# Shaping a minibinder for 3-dehydroquinate dehydratase

The target is 3-dehydroquinate dehydratase from Alphaproteobacteria: MLGYVIGTEAGSTDELLAGLAERLLAQGRRLAGAVQINRDVPGQARCAMDLRLLPSGATVTISQSLGPLARGCRLDPAGLEYAVAAAETALEAAPELLIVNKFGKQEIAGRGFRGVIGEALMRGIPVLVGLNAQNLEGFLGFAGAFAEPVAPDAARLADWCACHLAPDREPQI

The starting minibinder has 74 residues: MEELKERLEELIALAREYFEMYLEMKENPEEVDPADIEEVAERVKPVIKEIIELKREIRREERRERRRRRRRRQ

In silico complex, binder last:
Amino acid sequence: MLGYVIGTEAGSTDELLAGLAERLLAQGRRLAGAVQINRDVPGQARCAMDLRLLPSGATVTISQSLGPLARGCRLDPAGLEYAVAAAETALEAAPELLIVNKFGKQEIAGRGFRGVIGEALMRGIPVLVGLNAQNLEGFLGFAGAFAEPVAPDAARLADWCACHLAPDREPQI
Amino acid sequence: MEELKERLEELIALAREYFEMYLEMKENPEEVDPADIEEVAERVKPVIKEIIELKREIRREERRERRRRRRRRQ
Repeated sequence: MLGYVIGTEAGSTDELLAGLAERLLAQGRRLAGAVQINRDVPGQARCAMDLRLLPSGATVTISQSLGPLARGCRLDPAGLEYAVAAAETALEAAPELLIVNKFGKQEIAGRGFRGVIGEALMRGIPVLVGLNAQNLEGFLGFAGAFAEPVAPDAARLADWCACHLAPDREPQI
Repeated sequence: MEELKERLEELIALAREYFEMYLEMKENPEEVDPADIEEVAERVKPVIKEIIELKREIRREERRERRRRRRRRQ
């Protein structure tokens, strides 16, 4: 099952998914993927973008500064490629959930985490992705037939995980 | 057990083939009937469902084997 969460404000989806991953790891769940951690950069309106890799917790920077006068950060392709390779490796350990921080322009273009998401789906591994509203059409073009929305709320995300991550309870007679 | 795991790999390979076909059709929509794209997606879904169910069966069988081994060692 593929769940997607649309953030209503910049960074809100990042925080929801990072918090979810932290709680699931504390419960002993086996995860793969990456969550986004945003750092404040002194003297700039935008922070640096890091991915925290799952399950290791290692961080990789995926942004490049455009200088103090620029209004944004440039993607660092090497950092992203490293995170994708780590997620591909983590899938081989048969994780219980793949979390992807964002399905964005790289994924719409067929790069980034798109392949990892597809492989997890085909292995029957639940997938949860973050989206900006502007990328919803592109995401649905990729896998809309397999996807469902999840409300941008910690309790709803936890409910979605409980529905898909608790497969081995014996039924009561 | 090994038979169940072999079946699982076969189903995953099948799902992957259908999903790749689905993606190729989505990238070239002028060359295909939209109904055919939907048909492929509807073929992938039950394969993924069977994969999920088979993974549950494999996990249950692994639990049974562990219990049997513990009883024989006692």

The binder lays two helices across a site of mixed chemistry. Target helices supply the nonpolar Met122 and Phe142 and the charged Arg114, Glu119 and Arg123, while target loops add Gly124, Ala145 and Phe146.

Every structure and binding verdict here comes from computation, not experiment. Each step applies swaps to the baseline, the best binder so far.

## Step 1

What does L23F/I51L do to the starting design?

Prediction: Binding is sharply diminished, and the baseline stays.

Binder Leu23, on helix 1, rests against target Phe142, while binder Ile51, on helix 2, grazes target Met122, Arg123 and Gly124. The variant cannot be placed reliably, so its contacts are unknown. A bulky ring at 23 may crowd the interface, but the two swaps are not tested apart.

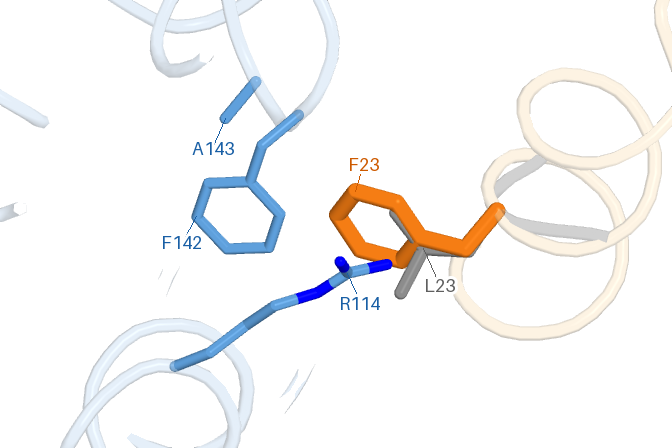
L23F near target Arg114, Phe142 and Ala143, with the old side chain gray, the new one orange and target residues blue. Each close-up shows one of several predicted models, with close polar atoms joined by dashes; the description keeps to bonds found in a majority of the models.

## Step 2

How does I12F/K45R fare?

Prediction: The pair greatly diminishes binding and is dropped.

In the baseline, binder Ile12 lies against target Arg123, and binder Lys45 hydrogen-bonds to the backbone of target Ala145 while leaning on Phe146. No dependable pose emerges after the swaps. Each keeps its chemical class but adds bulk, which suggests that shape matters at one or both positions.

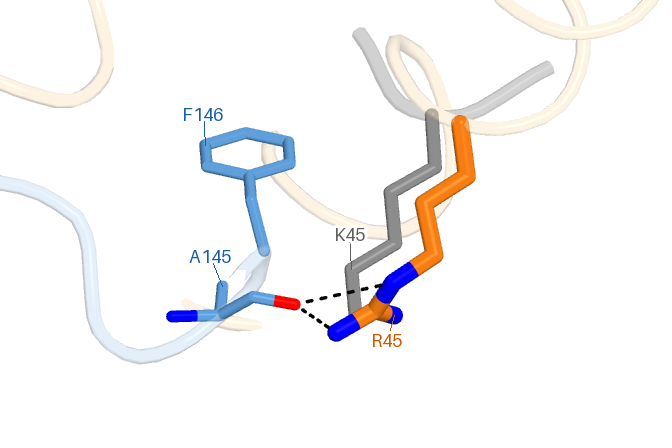
K45R beside target Ala145 and Phe146.

## Step 3

What should we expect from L14E/K49R/I51V?

Prediction: Binding is essentially unchanged, so the starting design remains the baseline.

Binder positions 14 and 49 have no lasting contact before or after. Binder Val51 settles against target Arg123, which isoleucine only brushes, but binder Phe19 loses its contact with target Gly118. The gain and loss may cancel, or both may be minor.

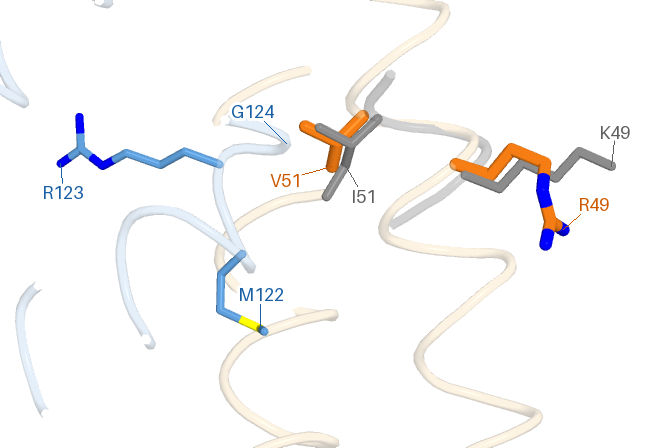
I51V and K49R with target Met122, Arg123 and Gly124.

## Step 4

Which way does L23M/I52L/K55R/R63E move binding?

Prediction: It is strongly diminished, and none of these swaps is kept.

Beforehand, binder Leu23 meets target Phe142, binder Ile52 covers target Gly124, and binder Lys55 hydrogen-bonds to the backbone of target Arg123. Binder Arg63 just reaches target Glu170, so a glutamate there could be repelled. The variant's placement is too uncertain to single out a cause, though even similar side chains can disturb a fit against backbone.

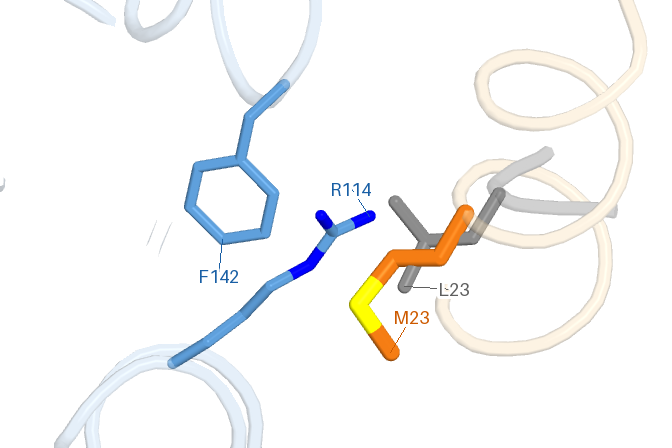
L23M near target Arg114 and Phe142.

## Step 5

What happens with F19M/E27H/A41L?

Prediction: These swaps diminish binding by a wide margin, leaving the baseline in place.

Binder Phe19 sits centrally, touching target Gly118, Met122, Phe142 and Phe146. Binder Glu27 forms a salt bridge with target Arg114, and binder Ala41 skims target Ala145 and Phe146. The new contacts cannot be trusted. Losing the broad aromatic ring is a plausible cause, but so is losing the negative charge or crowding the loop with leucine.

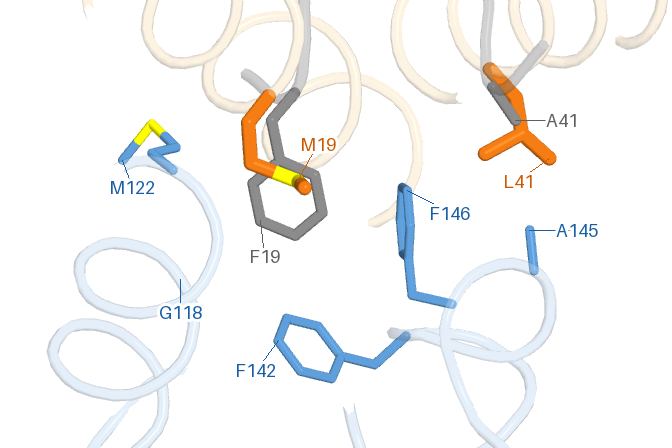
F19M and A41L among target Gly118, Met122, Phe142, Ala145 and Phe146.

## Step 6

Where does L8K/I51V/I52V take us?

Prediction: The trio boosts binding and becomes the baseline.

Binder Val51 now nestles against target Arg123, and binder Val52 keeps the contact with target Gly124. Elsewhere, binder Ile12 reaches target Met122, and binder Lys55 adds a hydrogen bond to the backbone of target Gly124. Binder position 8 has no steady partner either way.

Valine is one carbon smaller than isoleucine, which may let helix 2 seat closer. I51V brings no net gain in step 3, so its companions probably matter.

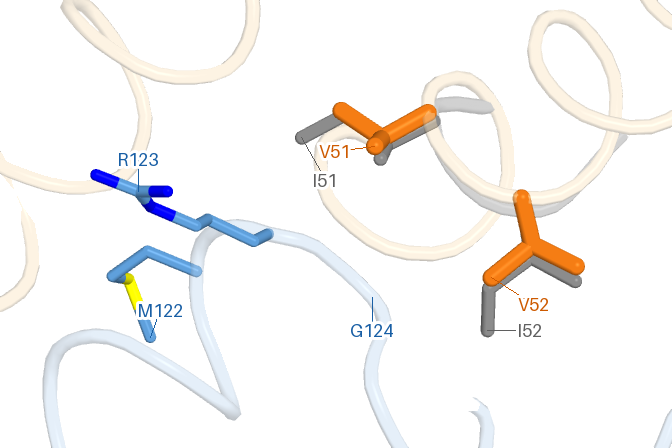
I51V and I52V beside target Met122, Arg123 and Gly124.

## Step 7

How does the new baseline respond to E20A/L23V/K26V/E62K?

Prediction: Binding gets a boost, and all four swaps carry forward.

Binder Leu23 and Lys26 press on target Phe142 and Gly141, respectively, whereas the valines make only glancing contact. Meanwhile, binder Arg16 gains packing with target Met122, and binder Tyr22 gains a hydrogen bond to the backbone of target Phe142. Binder positions 20 and 62 stay off the interface. Shorter side chains may give their neighbors room to engage, although no swap is isolated.

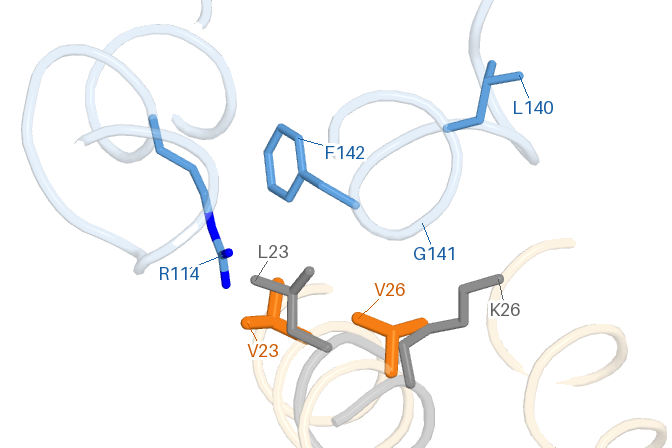
L23V and K26V near target Arg114, Gly141 and Phe142.

## Step 8

What is the effect of R16G/I48A?

Prediction: Binding diminishes steeply, so both swaps are discarded.

Binder Arg16 pairs with target Glu119 and lies along Met122, despite the like charge of target Arg123 nearby. Binder Ile48 contacts target Leu121 and Met122. The variant has no trustworthy pose. Glycine and alanine are probably too small to replace these interactions, and glycine may also loosen helix 1.

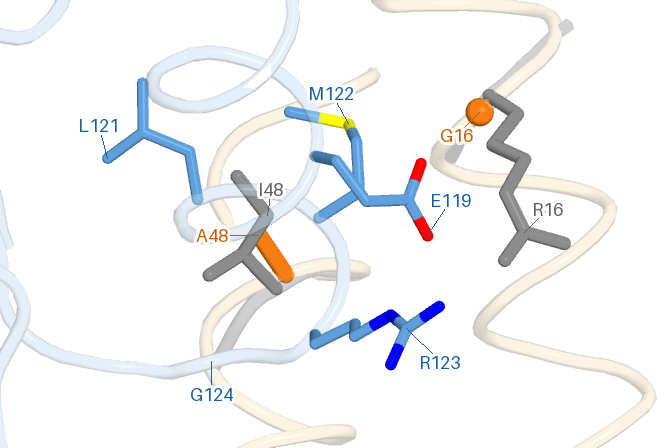
I48A and R16G with target Glu119, Leu121, Met122 and Arg123.

## Step 9

What comes of V26L/K45L/V51W?

Prediction: This set severely diminishes binding, and the baseline holds.

Leucine cannot make the side-chain hydrogen bond that binder Lys45 offers the backbone of target Ala145. Tryptophan puts a large ring system where binder Val51 meets target Arg123, and binder Val26, which grazes target Gly141, also grows. Lost bonding or crowding could be responsible, but there is no reliable complex to tell us which.

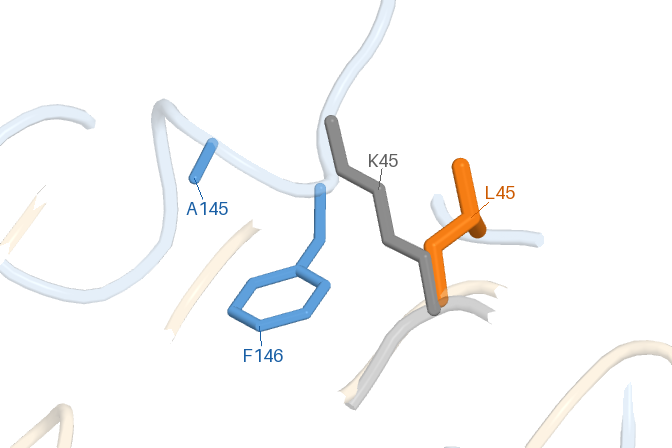
K45L beside target Ala145 and Phe146.

## Step 10

How does E27D/A41V compare with the baseline?

Prediction: Together the swaps boost binding, and both are adopted.

Binder Asp27 preserves the salt bridge with target Arg114 using a shorter side chain. Binder Val41 sits against target Ala145, which alanine scarcely reaches. A less flexible charge pair and a better-filled gap are both reasonable explanations, and this step cannot separate them.

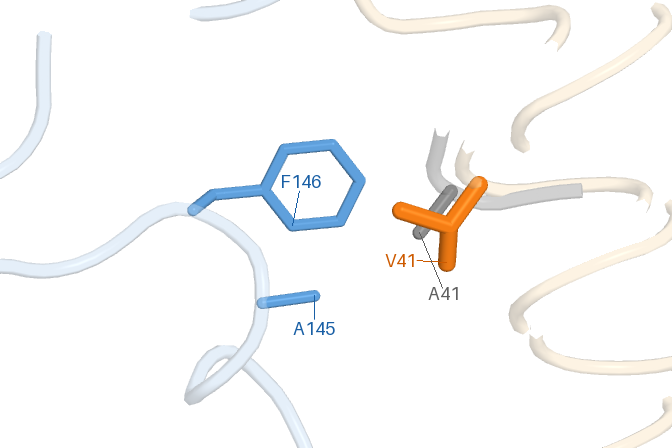
A41V next to target Ala145 and Phe146.

## Step 11

What would you guess for E10R/E53A/E65Q?

Prediction: Binding stays about level, and the swaps are left behind.

None of these binder positions holds a steady contact with the target, before or after. Replacing three glutamates makes the binder more positive, so net charge away from the interface seems to matter little here.

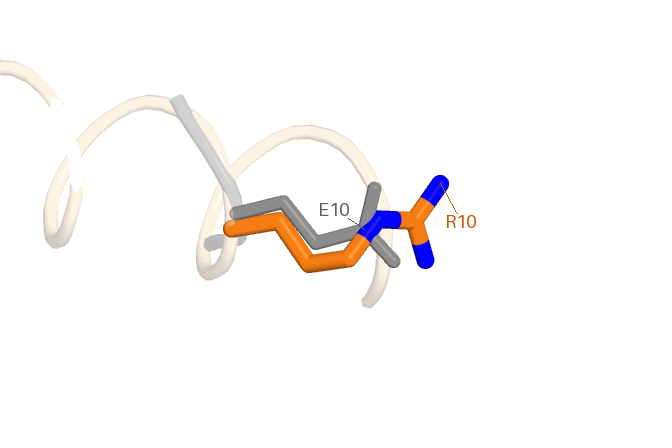
E10R, with no target residue close enough to be drawn.

## Step 12

What follows from E38A/V41A/L54T?

Prediction: There is little change in binding, so the baseline keeps Val41.

Returning binder position 41 to alanine leaves only a light touch on target Ala145 and Phe146, and binder Ile12 loses target Met122. Binder positions 38 and 54 lack lasting contacts in either form. Valine at 41 therefore looks dispensable in this setting, which hints, without proving it, that Asp27 contributes to the gain in step 10.

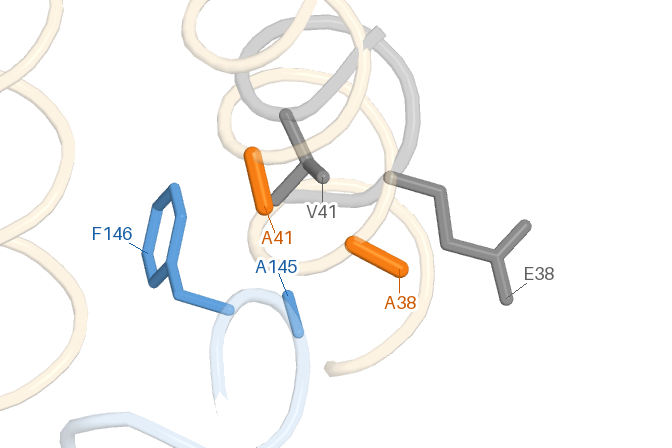
V41A and E38A with target Ala145 and Phe146.

## Step 13

How does Y22M/D27E/V51Q turn out?

Prediction: Binding is heavily diminished, and the baseline is retained.

Binder Tyr22 does two jobs, packing against target Phe142 and Phe146 and hydrogen-bonding to the backbone of the former. Methionine has neither its ring nor its hydroxyl. Glutamine puts a longer, polar group where binder Val51 meets target Arg123.

The variant's contacts are uncertain. Since binder Glu27 pairs with target Arg114 in earlier baselines, suspicion falls more on the other two swaps.

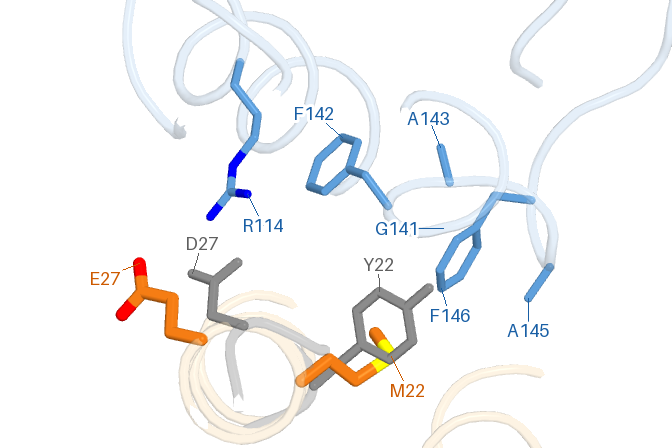
Y22M and D27E near target Arg114, Phe142 and Phe146.

## Step 14

What does E3A/E65Q bring?

Prediction: Binding is much the same, and neither swap is taken up.

These positions lie toward opposite ends of the binder chain, and neither old nor new residues engage the target steadily. Binder Ile12 again loses target Met122, suggesting that this contact comes and goes at little cost.

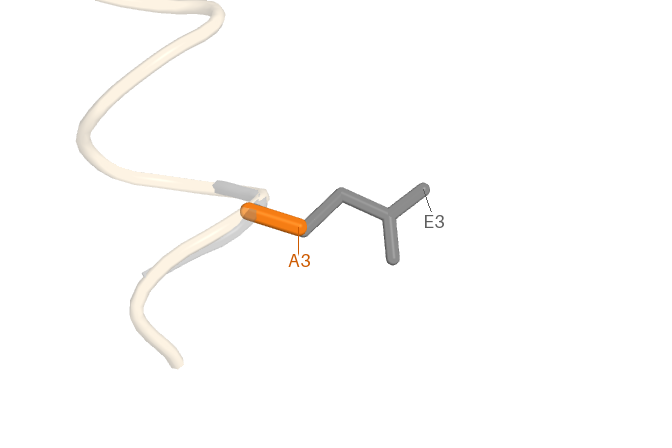
E3A, with no target residue near enough to show.

## Step 15

Where does R16Y/R63K/R67Q land?

Prediction: The combination diminishes binding and is set aside.

Binder Tyr16 still lies against target Met122, and it touches and hydrogen-bonds to target Glu119, but arginine's salt bridge is gone. Binder Lys63 gains contact with target Glu170, while binder position 67 loses a faint one with target Ile173. A neutral hydrogen bond may be a poor substitute for the charge pair, though the other swaps could contribute.

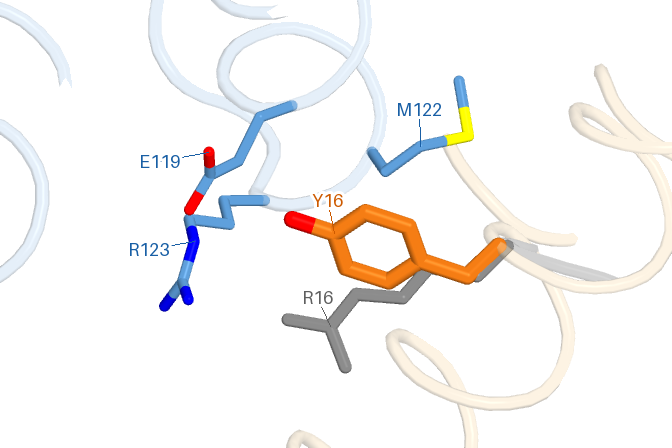
R16Y beside target Glu119, Met122 and Arg123.

## Step 16

What does R16K/V23R do to binding?

Prediction: It is greatly diminished, and the baseline stands.

Binder Lys16 reproduces arginine's salt bridge with target Glu119 and its packing with Met122. Binder Arg23 finds no steady partner, whereas valine brushes target Arg114 and Phe142. Binder Ile12 loses target Met122, but steps 12 and 14 tolerate that. The contacts do not explain so large a drop; repulsion between binder Arg23 and target Arg114 is one possibility.

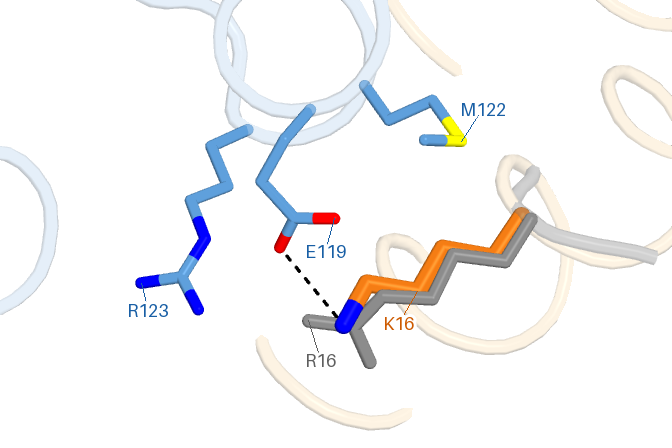
R16K beside target Glu119, Met122 and Arg123.

## The resulting design

The best design is the baseline from step 10: MEELKERKEELIALAREYFAMYVEMVDNPEEVDPADIEEVVERVKPVIKEVVELKREIRREKRRERRRRRRRRQ

It carries L8K/E20A/L23V/K26V/E27D/A41V/I51V/I52V/E62K, a set that is predicted to boost binding greatly over the start, with a confidently modelled interface.

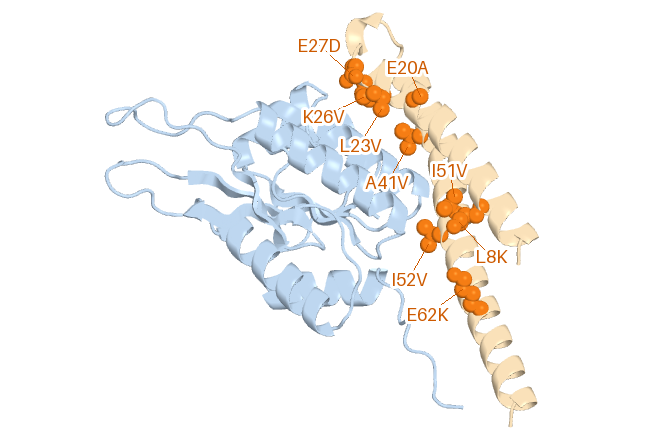
The whole final complex, with the target pale blue, the binder pale orange and side chains that differ from the start as orange spheres.

## What does this target want from a binder?

On helix 1, the predictions favor aromatic residues at binder positions 19 and 22, covering target Phe142 and Phe146. Binder Ile12, Ala15, Phe19 and, from helix 2, Ile48 give target Met122 nonpolar surroundings. Complementary charges flank this patch: binder Arg16 pairs with target Glu119, and binder Asp27 with target Arg114.

On helix 2, they favor lysines that bond to exposed backbone, binder Lys45 at target Ala145 and binder Lys55 at target Arg123 and Gly124. Binder Val44 adds packing against target Phe146. Compact valines also suit binder positions 23, 26, 51 and 52, although they arrive in groups, while position 41 accepts valine or alanine.

The predictions disfavor combinations that remove the aromatic rings, salt bridges or backbone-binding lysines, or that put bulkier side chains at binder positions 23 and 51. Those warnings come from grouped swaps, so individual blame remains uncertain. Changing only residues away from the interface leaves predicted binding about where it is.